# Substitutions in a minibinder against an Actinomycetes secreted protein

The target was a secreted protein from Actinomycetes.

Target sequence: MSVWGNLATQLPALLGVLVGTAGTMLVTSLNERTRWRRSQTVRWDERRLDAYVELTKAVKEIHAVATQMLGEHRPEARRPALDRAEGLARLAEADVRHTLAWEAVLLLGDEATVEAAAEWRHAVRDIESAARGLPRPPSDVPGMIHRADVGRDRFYHAARRSLGVRGGSVAQVRQLLPGSGGAEPVTIARRRPAGRRAADSGQP

Starting binder sequence: DSPPAQFVKQALASPHFLDHYKEPLRQILDALQTAPDDEIAAELRKLKAKYSGMKAMATFIQLLIEMVEAEQQ

Backbone model:
Amino acid sequence: MSVWGNLATQLPALLGVLVGTAGTMLVTSLNERTRWRRSQTVRWDERRLDAYVELTKAVKEIHAVATQMLGEHRPEARRPALDRAEGLARLAEADVRHTLAWEAVLLLGDEATVEAAAEWRHAVRDIESAARGLPRPPSDVPGMIHRADVGRDRFYHAARRSLGVRGGSVAQVRQLLPGSGGAEPVTIARRRPAGRRAADSGQP
Amino acid sequence: DSPPAQFVKQALASPHFLDHYKEPLRQILDALQTAPDDEIAAELRKLKAKYSGMKAMATFIQLLIEMVEAEQQ
């Protein structure tokens, strides 16, 4: 029941969907299109995937270690706080891996994925600062964790789009983000049918 | 503007890049925009060697080289 359990559960589903869809799209596109969009270069997509996976591993490590140092973890079970000296050493190691992975995402990722990664890493850095005992505002650790979870989900969504995975169906979104099962009916209905009244010109 | 150059311009415009990444990106863009078509890959290989200590940059340049060489086929 560690950060490795969460990473291990989410990564296989993400990688399986991305690899299967990307491979099919690349073969088809190379035969039918002369443009050099990302669908023409299998090597580009592989390098992007590697960068996104490495960033995910680094950011999740920082999140898990920092949360454990604060004594915060999943609400179902509270784990003992991580020893502070051990936590600081693990954060230092994860910071190095994070810096290297972040640079790769900055160079290889598309704008939307870079923005989502930046938001996720900032949310996790707030948690890390608290765990390091830096001067802190009044505590809102649950809120910081919530923002980091939202940022992670947005990054997964952006990364999936970046790699050409078609995620138009709720089933594919669930496969990529297995924890989102409670809200999909609202997501399906979000499409604006423009079923407005005739004189309602103030509607956006 | 060629697709590799558009990629580099997109990276240069990002507000998240560290300043020390902007100089290599500018040199890459200059090579893409000013070198003769049959010399672009060679110029990018020189830049890859120059920045081999920056692993992410070297990988990025290698992808640009592959993109340029695919266009020439």
């Amino acid at each position: 029941m560690s950060v490795w359990g969460n990473l291990a559960t989410q990564l296989p589903a993400l990688l399986g969907v991305l690899v299967g869809t990307a491979g099919t799209m690349l073969v088809t596109s190379l035969n039918e299109r002369t443009r050099w969009r990302r669908s023409q270069t299998v090597r580009w997509d592989e390098r992007r995937l590697d960068a996104y996976v490495e960033l995910t591993k680094a950011v999740k490590e920082i999140h898990a270690v920092a949360t454990q140092m604060l004594g915060e973890h999943r609400p179902e079970a509270r784990r003992p706080a991580l020893d502070r000296a051990e936590g600081l050493a693990r954060l230092a190691e994860a910071d190095v891996r994070h810096t290297l992975a972040w640079e790769a995402v900055l160079l290889l990722g598309d704008e939307a994925t870079v923005e989502a990664a930046a938001e996720w890493r900032h949310a996790v850095r707030d948690i890390e600062s608290a765990a390091r005992g830096l001067p802190r505002p009044p505590s809102d650790v649950p809120g910081m964790i919530h923002r980091a979870d939202v940022g992670r989900d947005r990054f997964y969504h952006a990364a999936r789009r970046s790699l050409g995975v078609r995620g138009g169906s709720v089933a594919q979104v669930r496969q990529l983000l297995p924890g989102s099962g409670g809200a999909e009916p609202v997501t399906i209905a979000r499409r604006r049918p423009a079923g407005r009244r005739a004189a309602d010109s103030g509607q956006p | 503007d060629s697709p590799p150059a558009q990629f580099v311009k997109q990276a240069l415009a990002s507000p998240h890049f560290l300043d020390h990444y902007k100089e290599p990106l500018r040199q890459i863009l200059d090579a893409l925009q000013t070198a003769p078509d049959d010399e672009i890959a060679a110029e990018l290989r020189k830049l890859k060697a120059k920045y081999s200590g920056m692993k992410a940059m070297a990988t990025f340049i290698q992808l640009l080289i592959e993109m340029v060489e695919a266009e020439q086929q």

All structures and binding outcomes described here were computed, and none was measured.

## Leu18Val

Leu18Val, in a binder loop, was predicted to be binding-neutral. Neither this design nor the starting binder could be placed reliably on the target, so no contacts explained the result. The starting binder remained the incumbent, the best design so far.

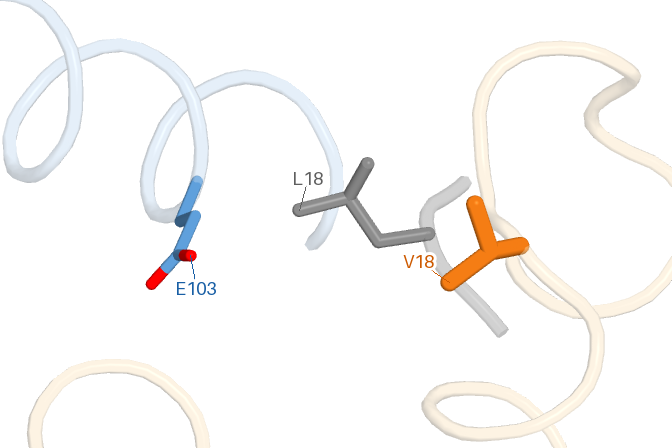
Leu18Val near target Glu103, with the old side chain in gray, the new in orange and the target residue in blue. In every panel, a dashed line is a polar contact in that particular model; only those that persist from model to model count as bonds in the text.

## His16Gln

With His16Gln, the target was expected to be held more weakly. This loop substitution exchanged an imidazole ring for a flexible amide, but the binding mode was uncertain before and after, leaving the cause unresolved. His16 was retained.

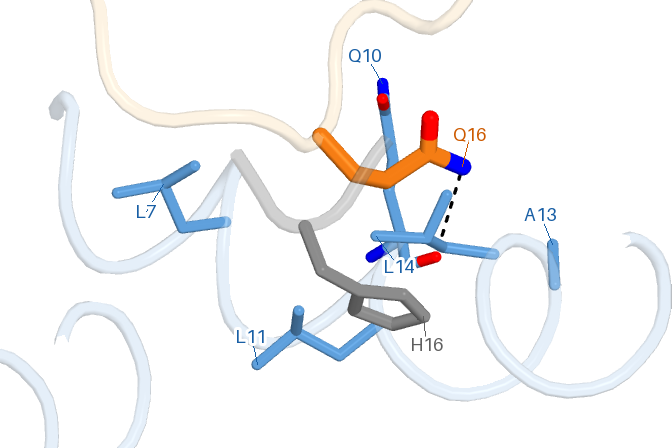
His16Gln, with the old binder overlaid on the new pose, beside target Leu7, Gln10, Leu11, Ala13 and Leu14.

## Leu63Pro

Modeling suggested that, upon Leu63Pro, the binder lost affinity. Neither design had a dependable pose. Proline lacks the backbone hydrogen that helical hydrogen bonding requires and may have distorted the binder's fourth helix. The substitution was dropped.

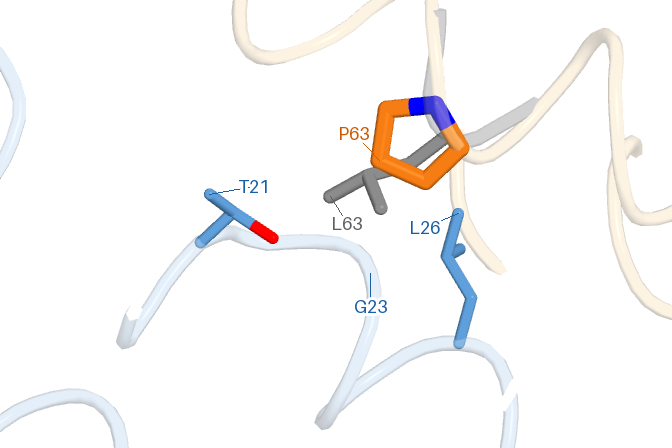
Leu63Pro, with the old binder overlaid on the new pose, beside target Thr21, Gly23 and Leu26.

## Leu25Asn

Under Leu25Asn, predicted affinity went down. Placement on the target stayed uncertain, although polar asparagine, a poor helix former, could have destabilized the binder's second helix. The incumbent stood.

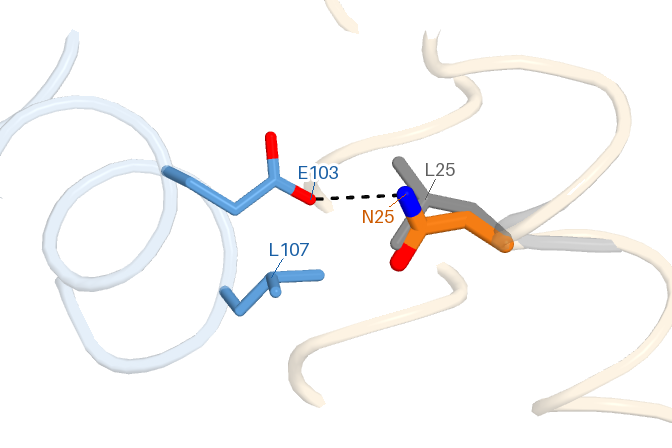
Leu25Asn, with the old binder overlaid on the new pose, beside target Glu103 and Leu107.

## Met57Gln

Judged against the incumbent, the Met57Gln design had a looser computed hold on the target and was set aside. A polar amide may have packed less well than methionine in the binder's fourth helix, but neither design offered a trustworthy interface to confirm this.

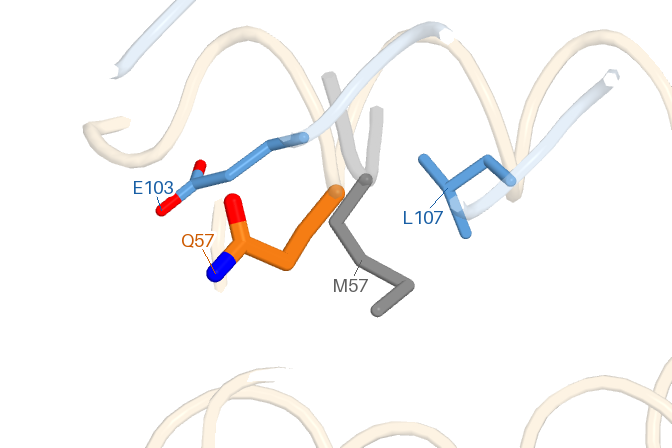
Met57Gln with target Glu103 and Leu107.

## Tyr21Leu

The predicted outcome of Tyr21Leu for engagement of the target was a large improvement. The previously unsettled binder now took a well-defined position, with Leu21 of its second helix resting against target Leu107. Leucine probably suited this nonpolar surface better than the bulkier, hydroxyl-bearing tyrosine. This design became the incumbent.

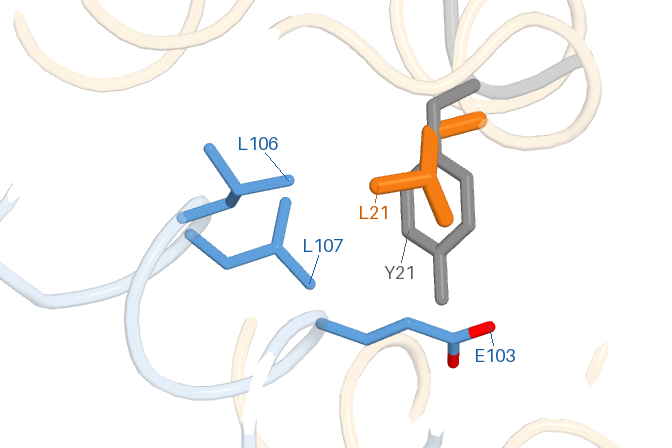
Tyr21Leu with target Glu103, Leu106 and Leu107.

## Leu18Lys

Leu18Lys was a large loss for predicted binding. In the incumbent, loop residue Leu18 lay against target Trp102 and Leu106; with lysine, the binder no longer docked reliably. The cost of placing a charge against these hydrophobic side chains was a likely cause, and leucine was kept.

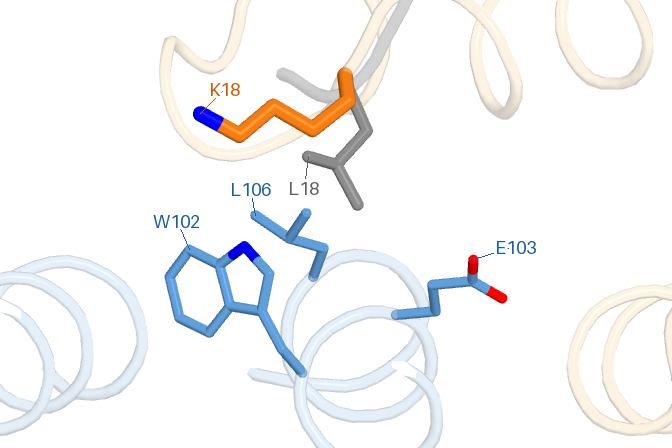
Leu18Lys, overlaid on the earlier design's pose, with target Trp102, Glu103 and Leu106.

## His16Val

Had His16Val been adopted, the target would have been held far more weakly, according to the prediction. Binder His16 had nestled against target Trp102, Val114 and Ala118 and hydrogen-bonded to Glu115, whereas the valine design had no settled pose. Valine's side chain cannot form that bond. Since polar glutamine had also fared worse, albeit in the starting binder, the position probably depended on histidine's ring shape as well as its polarity.

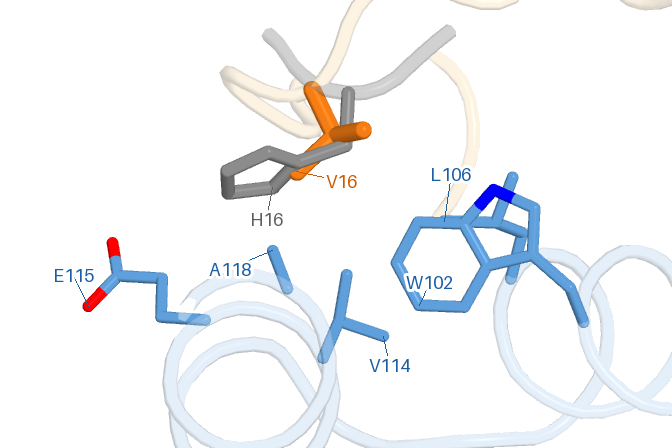
His16Val with target Trp102, Leu106, Val114, Glu115 and Ala118.

## Ala11Arg

Modeling indicated that, upon Ala11Arg, the binder gained substantially in affinity. Alanine, in the binder's first helix, had only grazed target Leu106 and Leu107. Arginine packed against target Leu107 and hydrogen-bonded to the backbone of Leu107 and Gly109.

Its reach and hydrogen-bond donors apparently outweighed the costs: it lay near the like-charged target Arg48, and binder Gln10 lost its hydrogen bond to the backbone of target Gly109. The incumbent became Ala11Arg+Tyr21Leu.

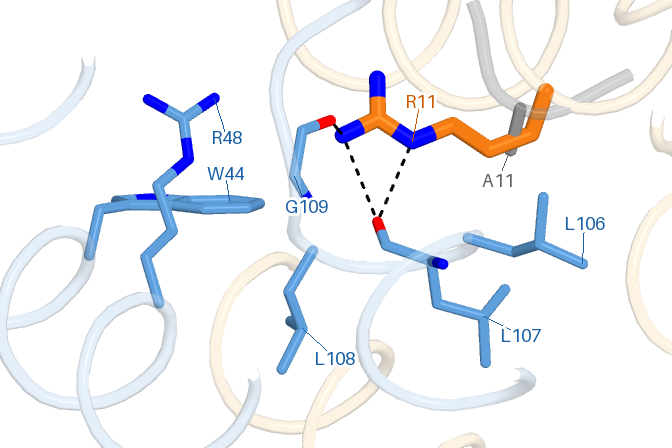
Ala11Arg with target Trp44, Arg48 and Leu106 through Gly109.

## Ser14Asp

Under Ser14Asp, computed affinity fell sharply. Serine in this binder loop had brushed target Leu106, and aspartate made similarly marginal contact with Leu106 and Val114. The pose shifted, and binder His20 stopped packing against target Glu103, although binder Arg11 gained a hydrogen bond to the backbone of target Leu108. A carboxylate was probably poorly accommodated beside nonpolar residues. Serine was retained.

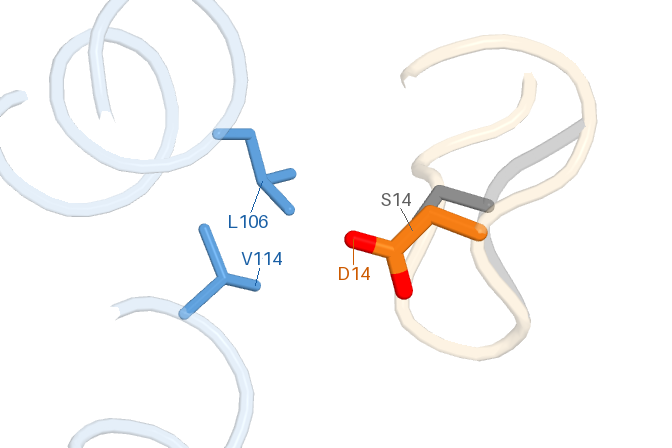
Ser14Asp with target Leu106 and Val114.

## Phe17Met

Relative to the incumbent, the Phe17Met design had a firmer predicted hold on the target. Phenylalanine in this loop had made no persistent target contact, whereas methionine settled against target Leu106, perhaps because its flexible chain could fit where a rigid ring could not. Binder Arg11 gained a hydrogen bond to the backbone of target Leu108, and packing against target Glu103 passed from binder His20 to Leu21. The incumbent became Ala11Arg+Phe17Met+Tyr21Leu.

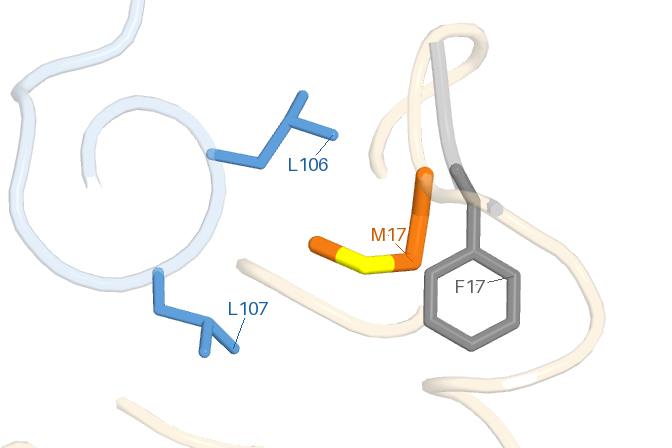
Phe17Met with target Leu106 and Leu107.

## Glu66His

The modeled outcome of Glu66His was essentially no change in target engagement. Glutamate, in the binder's fourth helix, had formed a salt bridge with target Arg43. Histidine instead packed against and hydrogen-bonded to that arginine, while its backbone hydrogen-bonded to target Gln40. These contacts seemed to offset the lost ion pair, and the incumbent stood.

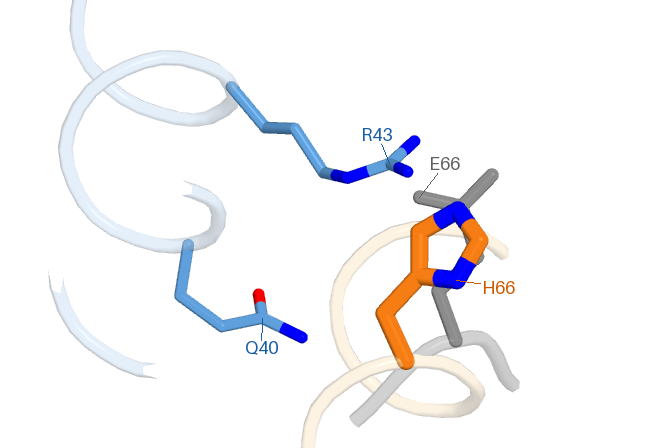
Glu66His with target Gln40 and Arg43.

## Leu63Ile

Leu63Ile was computed to be binding-neutral and was not carried forward. Leucine had lain against target Arg43, Trp44 and Arg47. Isoleucine preserved the Trp44 and Arg47 contacts, while binder Arg11 lost its bond to the backbone of target Leu108. Unlike proline, isoleucine presumably supplied nonpolar bulk without disrupting the helix.

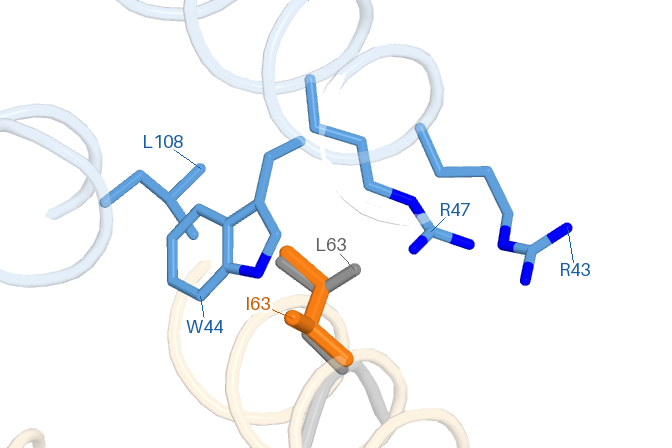
Leu63Ile with target Arg43, Trp44, Arg47 and Leu108.

## Ala70Phe

With Ala70Phe, the target was expected to be held about equally tightly. Alanine, late in the binder's fourth helix, already touched target Trp36, and phenylalanine also reached target Arg33 and Arg37. The added contact brought no evident benefit, possibly because it lay at the rim of the interface. Alanine was kept.

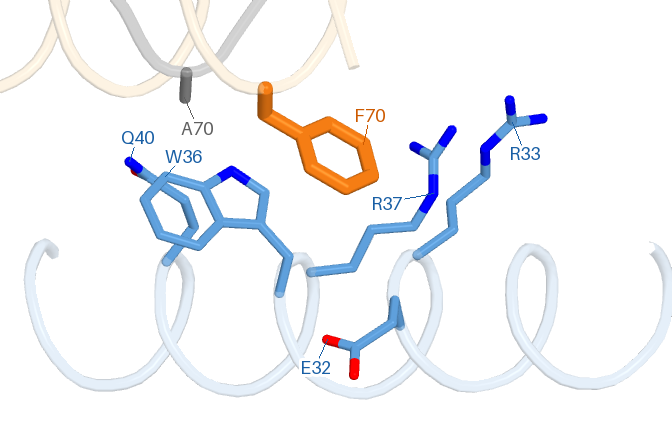
Ala70Phe with target Glu32, Arg33, Trp36, Arg37 and Gln40.

## Arg11Lys

Modeling suggested that, upon Arg11Lys, the binder retained its affinity. Arginine had hydrogen-bonded to the target backbone at Leu107, Leu108 and Gly109. Lysine bonded to it at Leu106 and Gly109, packed against Leu106 and Leu107, and avoided the close approach to target Arg48. Either long, basic side chain thus appeared able to anchor this segment. Arginine stayed in the incumbent.

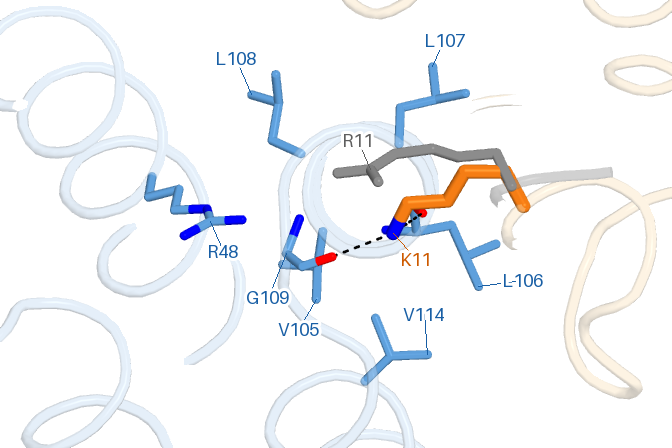
Arg11Lys with target Arg48, Val105 through Gly109, and Val114.

## Gln10Glu

Under Gln10Glu, predicted affinity held steady. Neither residue at this position in the binder's first helix made lasting contact with the target, which probably explained why the new charge was tolerated. The incumbent was unchanged.

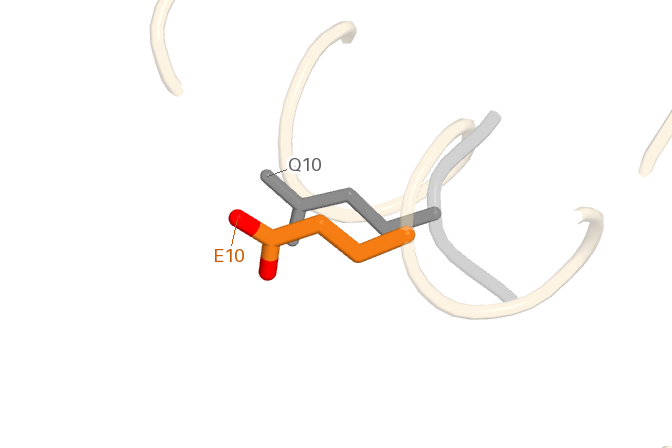
Gln10Glu, with no target residue near enough to be drawn.

## Glu66Tyr

Compared with the incumbent, the Glu66Tyr design's modeled hold was neither firmer nor looser. Tyrosine replaced the salt bridge to target Arg43 with packing against the same residue. As with histidine, a ring appeared to serve about as well as a negative charge. Glutamate was retained.

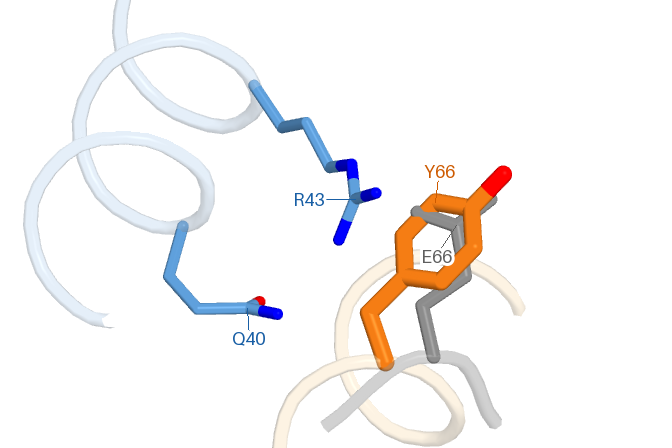
Glu66Tyr with target Gln40 and Arg43.

## Leu18Val on Ala11Arg+Phe17Met+Tyr21Leu

The predicted outcome of Leu18Val in this background was no appreciable change in engagement, and it was not adopted. Valine preserved leucine's contact with target Leu106. Binder His20 regained packing against target Glu103, while binder Arg11 lost its bond to the backbone of target Leu108. Alongside the lysine result, this suggested that nonpolar character mattered more here than exact size.

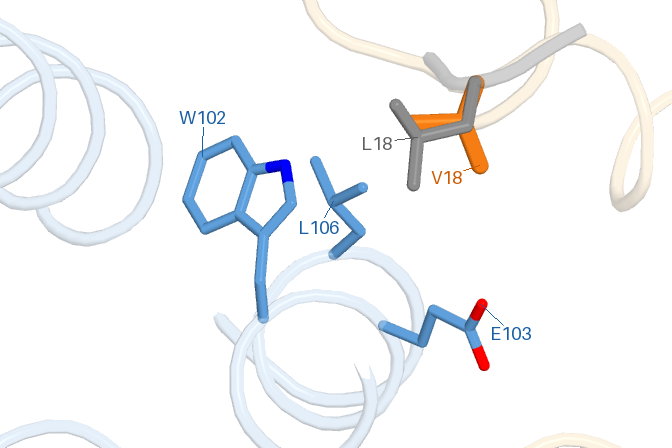
Leu18Val with target Trp102, Glu103 and Leu106.

## Ala11Arg+Phe17Met+Tyr21Leu and the target's preferences

The best design overall was Ala11Arg+Phe17Met+Tyr21Leu. It had a confidently modeled interface and far better predicted binding than the starting binder.

Final binder sequence: DSPPAQFVKQRLASPHMLDHLKEPLRQILDALQTAPDDEIAAELRKLKAKYSGMKAMATFIQLLIEMVEAEQQ

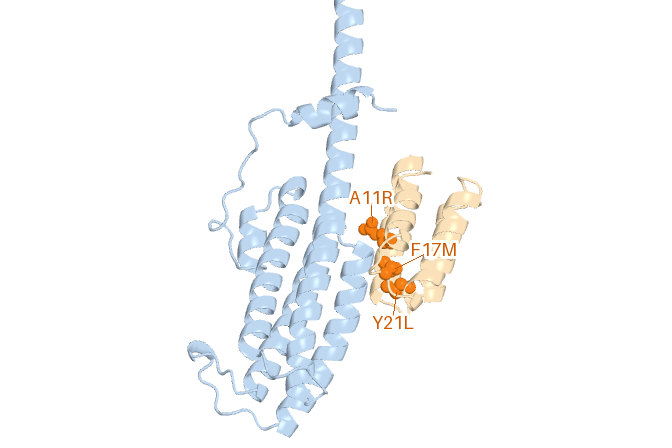
The final complex, with the target in pale blue, the binder in pale orange and the side chains introduced by Ala11Arg+Phe17Met+Tyr21Leu as orange spheres.

The modeled interface centered on a hydrophobic stretch of the target. Binder Met17 and Leu18 covered target Leu106, while binder Leu21, Leu25, Met57 and Phe60 surrounded target Leu107. Beside these, binder His20 hydrogen-bonded to target Glu103, and binder Ala56 met target Glu103 and Ala104. Binder Phe7, Phe60, Leu63 and Met67 gathered around target Trp44, with binder Thr59 and Leu63 against target Arg47.

In the binder, the predictions favored leucine at position 21, methionine at 17, and aliphatic side chains at 18 and 63. They also favored polar anchors: arginine or lysine at 11 to reach the target backbone around Gly109, and histidine at 16 to combine ring packing with a hydrogen bond to target Glu115. Binder positions 10, 66 and 70 tolerated the substitutions tried without benefiting from them.

The predictions disfavored tyrosine at binder position 21, phenylalanine at 17, alanine at 11, glutamine or valine at 16, and the charged Asp14 or Lys18 beside the target's nonpolar surface. They also disfavored proline at 63 and polar amides at 25 and 57, although these were assessed only in a binder whose pose was uncertain.